The starting design is a 76-residue minibinder that lies against YrrB, a TPR repeat protein from Nitrosocosmicus, using its first helix, third helix and tail. Everything said here about structures and binding comes from computation, not measurement.

Target: MFKINANYFKNRYKDVGNESSITDQTISLGELVRYGEKEASRNNFEKALDIFDKVIRLDPTFDSAYGDKALVFDKMGILDESLKMYSKALEINPKNRITWHNMGLTLIKKKRVDEAINCFDKAISIDKNYSKAWYNKGRCLEMQGNLENAQICLTKAKKLDPFLFSKVKLK

Starting design: PKDLDDDEFVDLVFKTFRAHEIAAFAIRGTGIKIDVEDFTRDYLKDNGIDISDEQFEELVDFVRILVFLYGDNYID

Folding the sequences together gives this model.
Amino acid sequence: MFKINANYFKNRYKDVGNESSITDQTISLGELVRYGEKEASRNNFEKALDIFDKVIRLDPTFDSAYGDKALVFDKMGILDESLKMYSKALEINPKNRITWHNMGLTLIKKKRVDEAINCFDKAISIDKNYSKAWYNKGRCLEMQGNLENAQICLTKAKKLDPFLFSKVKLK
Amino acid sequence: PKDLDDDEFVDLVFKTFRAHEIAAFAIRGTGIKIDVEDFTRDYLKDNGIDISDEQFEELVDFVRILVFLYGDNYID
């Protein structure tokens, strides 16, 4: 994961600030996606969606663009469109643990807890050390009253990421 | 203030994001939102890190992107 993330950040040092050159053939699809992600991170959702649509038109199999659209739709509260985009991303790349996990979160917003647990299980099957997926599965099991299995999941999450469960006081 | 090289900067981005994630988890369910820029400024101050305004803005941008992609995803 850090190796992929490091490449992501190295690519972000490239000059992706000129919007008039976004359609320039010298800009890679990866750079264009990162520009959309920057806009989304600033809550410029409509602009971000337009950028991701451009990536998809240029390469309909660029799975991260669908996953990013899904995140934007989720932030906008358009949950059915979000789930549709996650499903498309997973058709293209069914081994993306982050997409499975994020689909699970959107399902929880729709109260579809059993389906969310299945998504977290898929994420865990891809990466058994995905502490966030263990944590969220545990929370789902608590919501269902399955406290013994919830505690197993939460204990696993704590073992994988003990700093996350430490006490932190805000200044 | 001195600019960090690429490896130092990437390390700082991930450390800052990690610290933000820990803080967000600690206050989950309270309705309180942690502003990334304010958090980042306090983090640098608390750790004695002095970088240029340009690198600070870039750091905040990257941490915001990581928060968008991977952050605040804990069921309360």

Helix 1 runs from target F9 to target L164, helix 3 rests on target residues around K38, and the tail tucks I75 against target L105, I108 and F120. Residues belong to the binder unless marked as the target's. Each step is compared with the parent sequence, the best design so far.

Problem: In helix 1, E21 forms a salt bridge with target K132, while I27 has no steady contact. Would E21R with I27T hurt binding?

Solution: Yes, it's predicted to hurt. R21 pairs with target D161, and R18 loses its own bridge there. The arginines may compete for one acid, though I27T could also contribute.

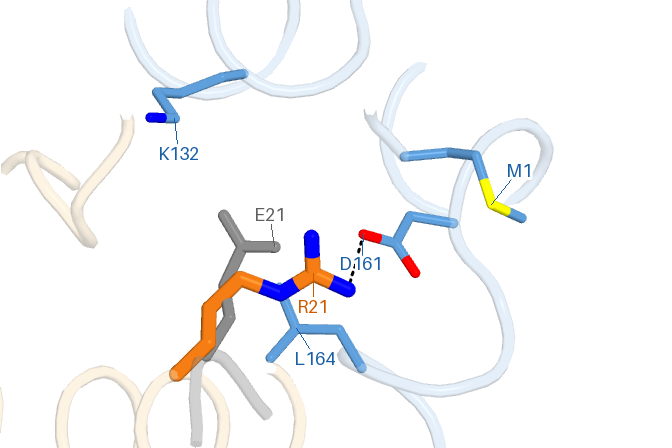
E21R near target K132 and D161, with the old side chain gray, the new one orange and target residues blue. The close-ups each come from a single predicted structure, whose polar contacts are dashed; only those that persist from model to model count as bonds in the text.

Problem: At the tail's end, D76 makes a backbone hydrogen bond to target R139. Is binding worse or better with D76R?

Solution: Worse, in the prediction. R76 finds no steady partner, and F25 leaves target F165. A positive side chain may be unwelcome beside the target's arginine.

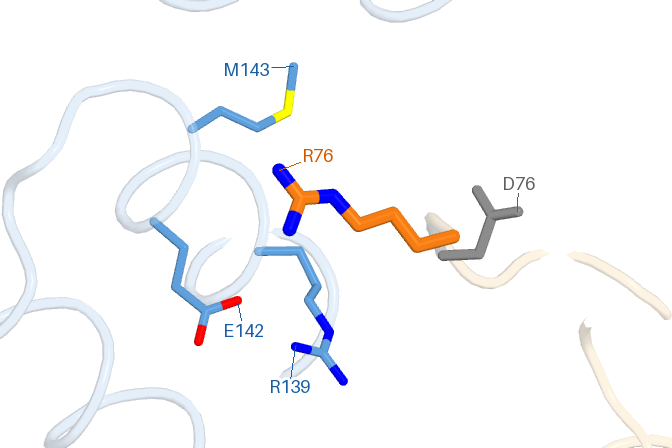
D76R near target R139, E142 and M143.

Problem: V10, in helix 1, rests on target F9. Would V10A tighten or loosen the grip?

Solution: Tighten it, as modelled, so A10 enters the parent sequence. Alanine still reaches target F9, and Y74 gains target F165. Alanine suits helices, but the contacts offer no clear explanation.

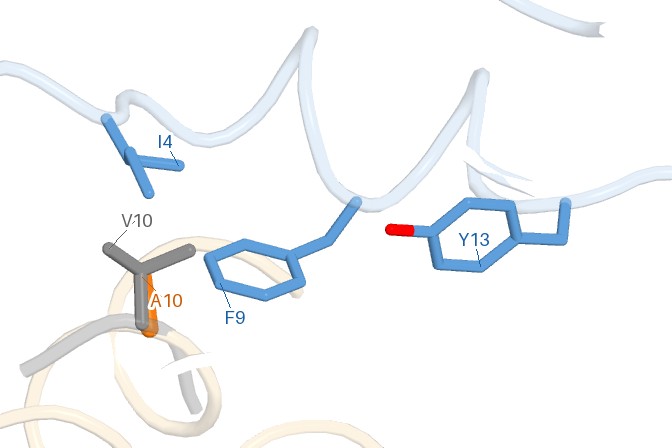
V10A near target I4, F9 and Y13.

Problem: In helix 1, F14 now lies against target I4, and T16 has no steady contact. Could F14R with T16I give a tighter hold?

Solution: Yes, a tighter hold is predicted, and both are kept. R14 only grazes target I4 and N5, I16 stays off the interface, and L66 picks up target I4. Arginine may suit a partly exposed site, but neither replacement can be credited alone.

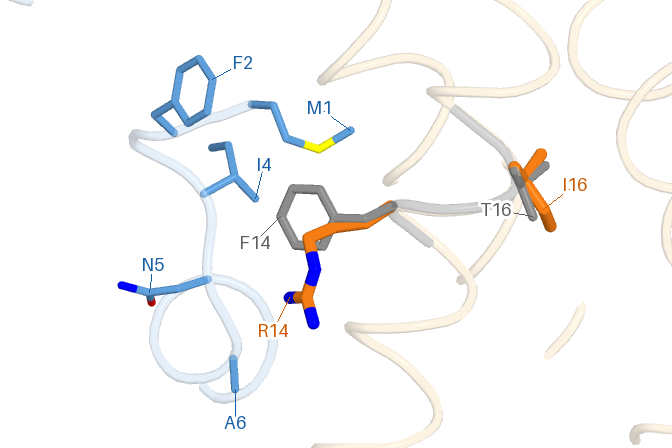
F14R and T16I, with target F2, I4 and N5.

Problem: A10 touches target A6 and F9. Y70, in helix 3, meets target I4 and I98 and makes a backbone hydrogen bond to target K132. Would A10V with Y70D hurt binding?

Solution: Yes, the model says so. V10 adds target I4 and N5, while D70 bridges to target K132. That charge pair may not repay the lost aromatic packing.

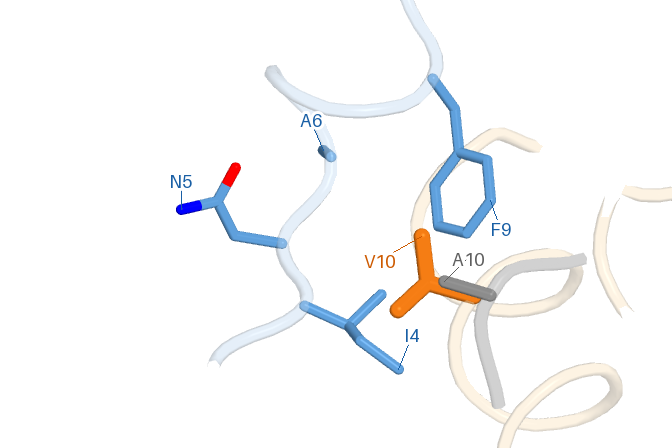
A10V near target I4, N5, A6 and F9.

Problem: With A10 still against target A6 and F9, is binding worse or better with A10V alone?

Solution: Neither; predicted binding is about unchanged, and A10 stays. Valine touches the same residues. This points to Y70D as the previous step's liability, and shows that alanine's earlier advantage depends on context.

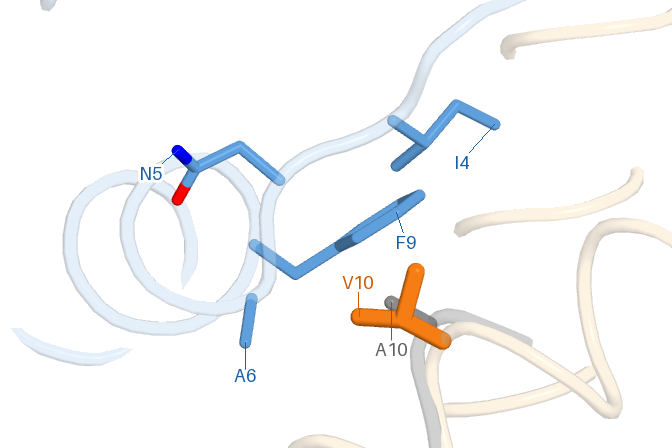
A10V alone, beside target A6 and F9.

Problem: In helix 3, F62 contacts target Y8, F9 and R12, and L66 contacts target I4. Would F62A with L66Q tighten or loosen the grip?

Solution: The computed grip tightens, and both join the parent sequence. A62 keeps only target F9, which A10 loses, and Q66 still meets target I4. Less hydrophobic bulk may let the target's N-terminal segment settle, though the two effects are not separated.

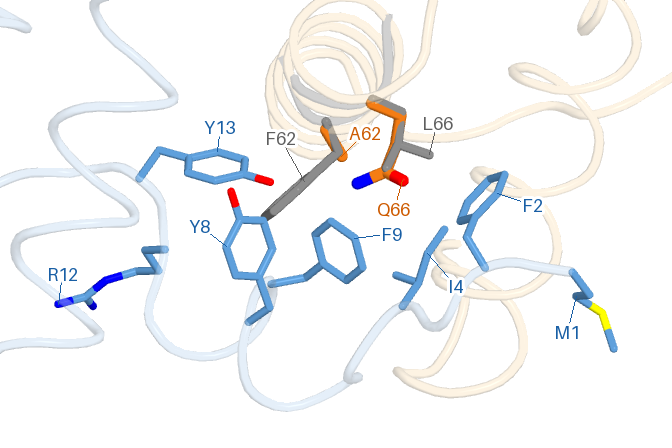
F62A and L66Q near target I4, Y8, F9 and R12.

Problem: I65, in helix 3, sits against target Y13, E37 and K38, and D76 now makes its backbone hydrogen bond to target K171. Could I65N with D76E give a tighter hold?

Solution: No, a looser hold is expected. N65 merely brushes target E37, K38 and S41, and E76 hardly reaches target R139. Asparagine probably covers this surface poorly, but the lost hydrogen bond may matter too.

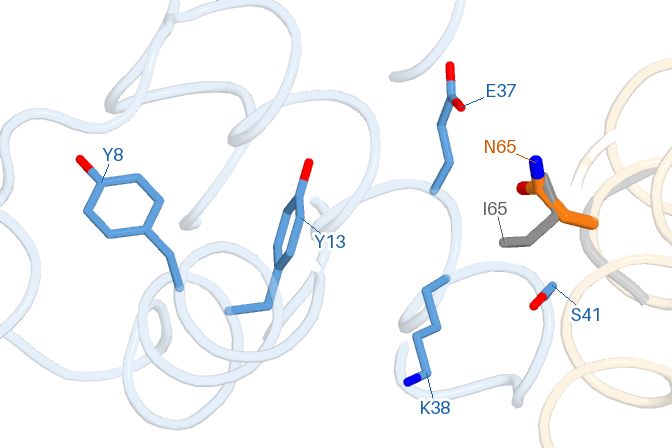
I65N near target Y13, E37 and K38.

Problem: E21 bridges to target K132 and touches target L164, while A62 touches target F9. Would E21R with A62M hurt binding?

Solution: Yes, it's predicted to. R21 again turns to target D161, and M62 has no steady contact. Both variants carrying E21R fare worse, suggesting that the acid matters, although it is never replaced alone.

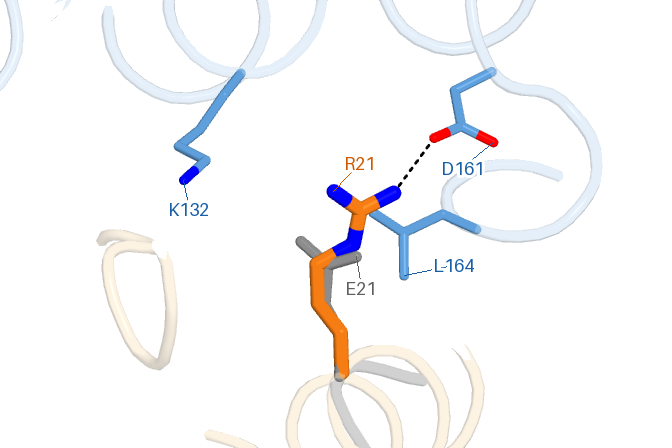
E21R near target K132, D161 and L164.

Problem: In helix 3, D61 pairs with target R42, and Q66 touches target I4. Is binding worse or better with D61Y and Q66W?

Solution: Far worse, by prediction. The binder has no reliable placement, so new contacts cannot be read. Losing the salt bridge, adding two bulky rings, or both could be responsible.

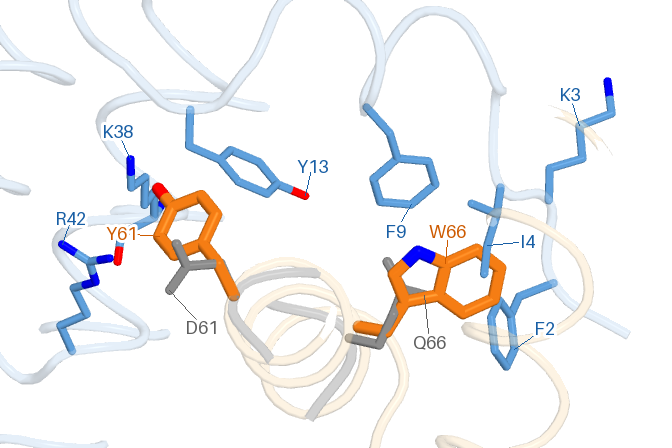
D61Y and Q66W laid onto the parent sequence's pose, near target I4, K38 and R42.

Problem: L69, in helix 3, leans on target E37, and loop residue D72 lightly touches target K75. Would L69A with D72M tighten or loosen the grip?

Solution: Loosen it greatly, as modelled. The binder shifts, both new residues make only glancing contact, and F25 loses target F165 and V168. Leucine may brace the pose, or the aspartate may shape the loop.

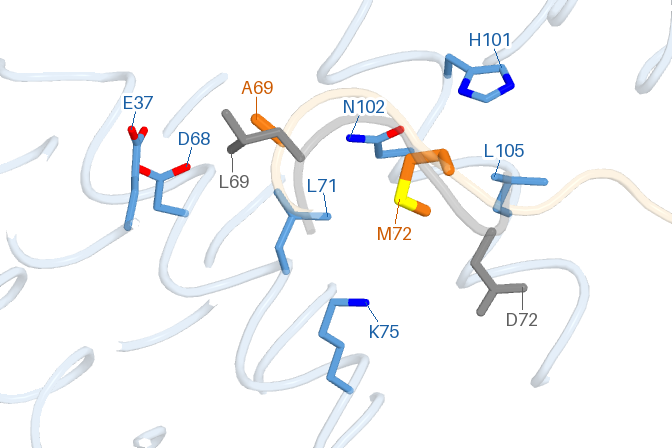
L69A and D72M near target E37, L71 and K75.

Problem: F25, in helix 1, nestles among target Y135, L164, F165 and V168, and A62 touches target F9. Could F25V with A62V give a tighter hold?

Solution: No, the predicted hold is looser. V62 keeps target F9, but V25 reaches only target L164, and Y74 and I75 lose contacts too. Valine is probably too small for this hydrophobic patch.

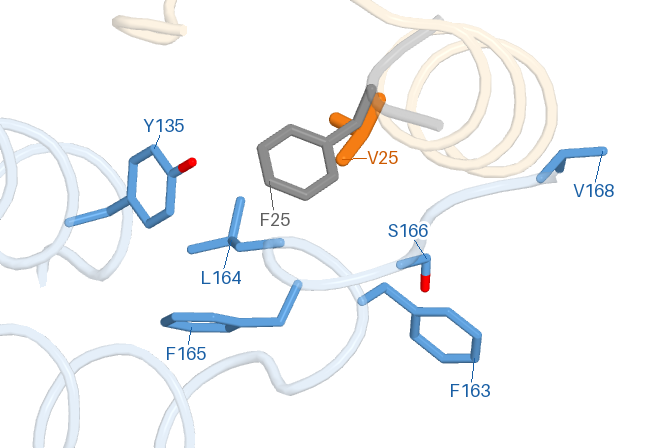
F25V near target Y135, L164, F165 and V168.

Problem: I65 lies on target Y13, E37 and K38. In the tail, N73 touches target H101 and L105 and makes a backbone hydrogen bond to target N136. Would I65M with N73I hurt binding?

Solution: Yes, it's expected to hurt. M65 preserves its contacts, whereas I73 trades its partners for target K132, and D72 comes near a like charge, target D74. A disturbed tail is the likelier cause.

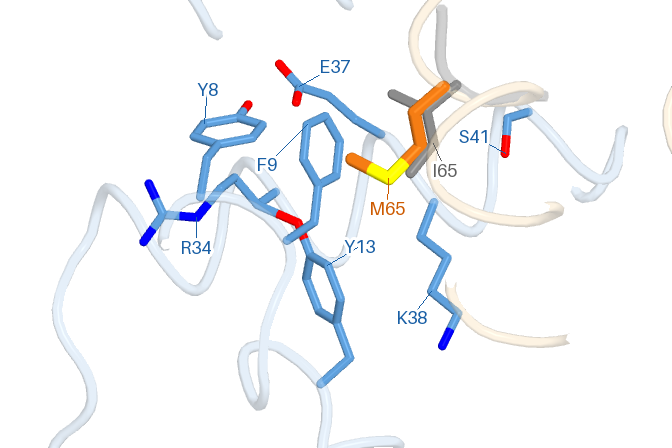
I65M near target Y13, E37 and K38.

Problem: R18, in helix 1, bridges to target D161, and Q66 touches target I4. Is binding worse or better with R18V and Q66F?

Solution: Worse, as computed. Neither new side chain makes steady contact, so a salt bridge is apparently surrendered with no packing in return.

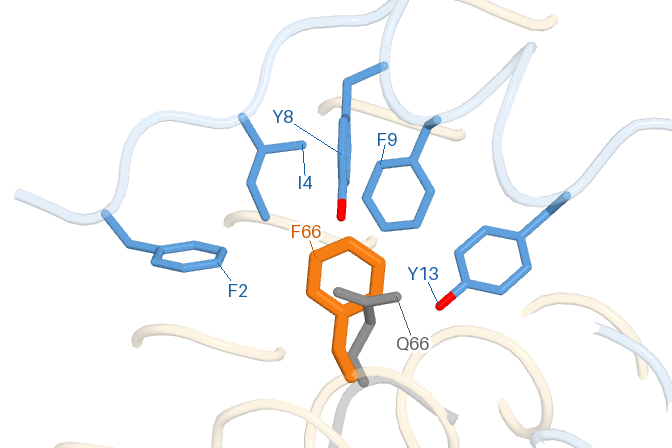
Q66F near target F2, I4 and F9.

Problem: A62 rests on target F9. Would A62S tighten or loosen the grip?

Solution: Likely neither, the prediction says, and A62 stays. Serine loses that contact, and R28 loses its hydrogen bond to target Y135, suggesting that neither is essential.

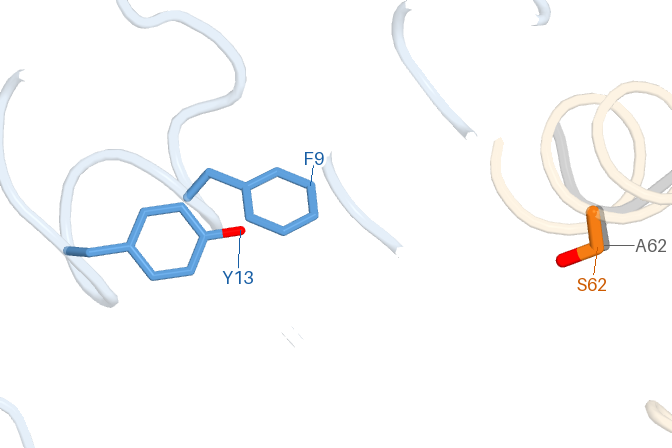
A62S near target F9 and Y13.

Problem: Could A62D, again replacing the alanine against target F9, give a tighter hold?

Solution: No, the modelled hold stays similar, and the parent sequence stands. D62 bridges to target R34, perhaps just offsetting the lost packing.

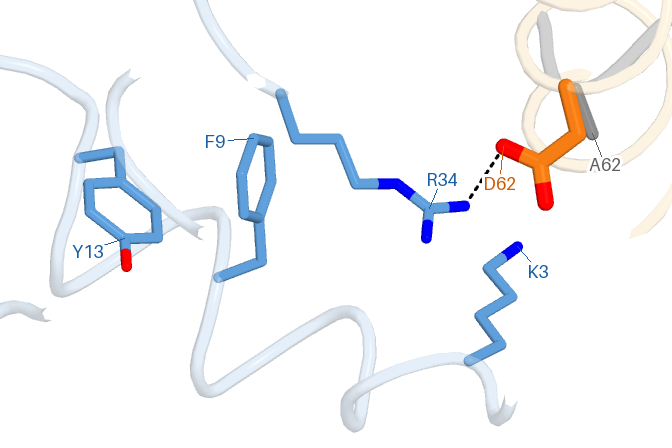
A62D near target F9 and R34.

The best design carries V10A, F14R, T16I, F62A and L66Q. It is predicted to bind far better than the start, with a confidently modelled interface.

Final design: PKDLDDDEFADLVRKIFRAHEIAAFAIRGTGIKIDVEDFTRDYLKDNGIDISDEQFEELVDAVRIQVFLYGDNYID

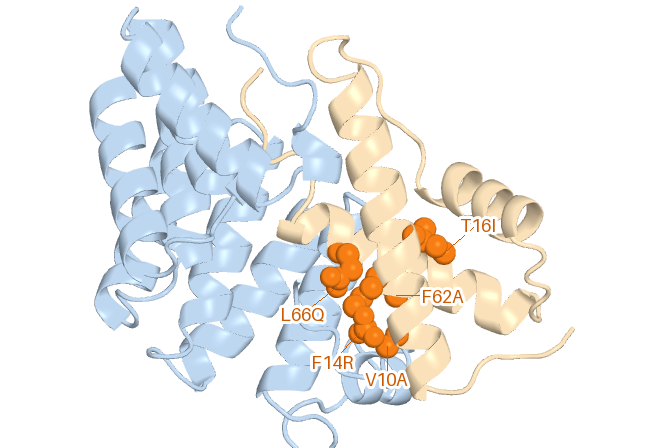
The final complex, target pale blue and binder pale orange, with side chains changed from the start as orange spheres.

The predictions favor a large hydrophobic ring at 25, nonpolar side chains at 65 and 69, tyrosine at 70 and asparagine at 73. They favor complementary charges: R18 for target D161, E21 for target K132 and D61 for target R42. Most of this evidence comes from paired replacements. F68, Y74 and I75 also pack extensively, but are untested.

Near the target's N-terminal segment, the predictions favor modest or polar side chains: alanine or valine at 10, arginine at 14, alanine, serine or aspartate at 62, and glutamine at 66. They argue against aromatic rings at 66, arginine at 21 or 76, and shrinking the hydrophobic anchors.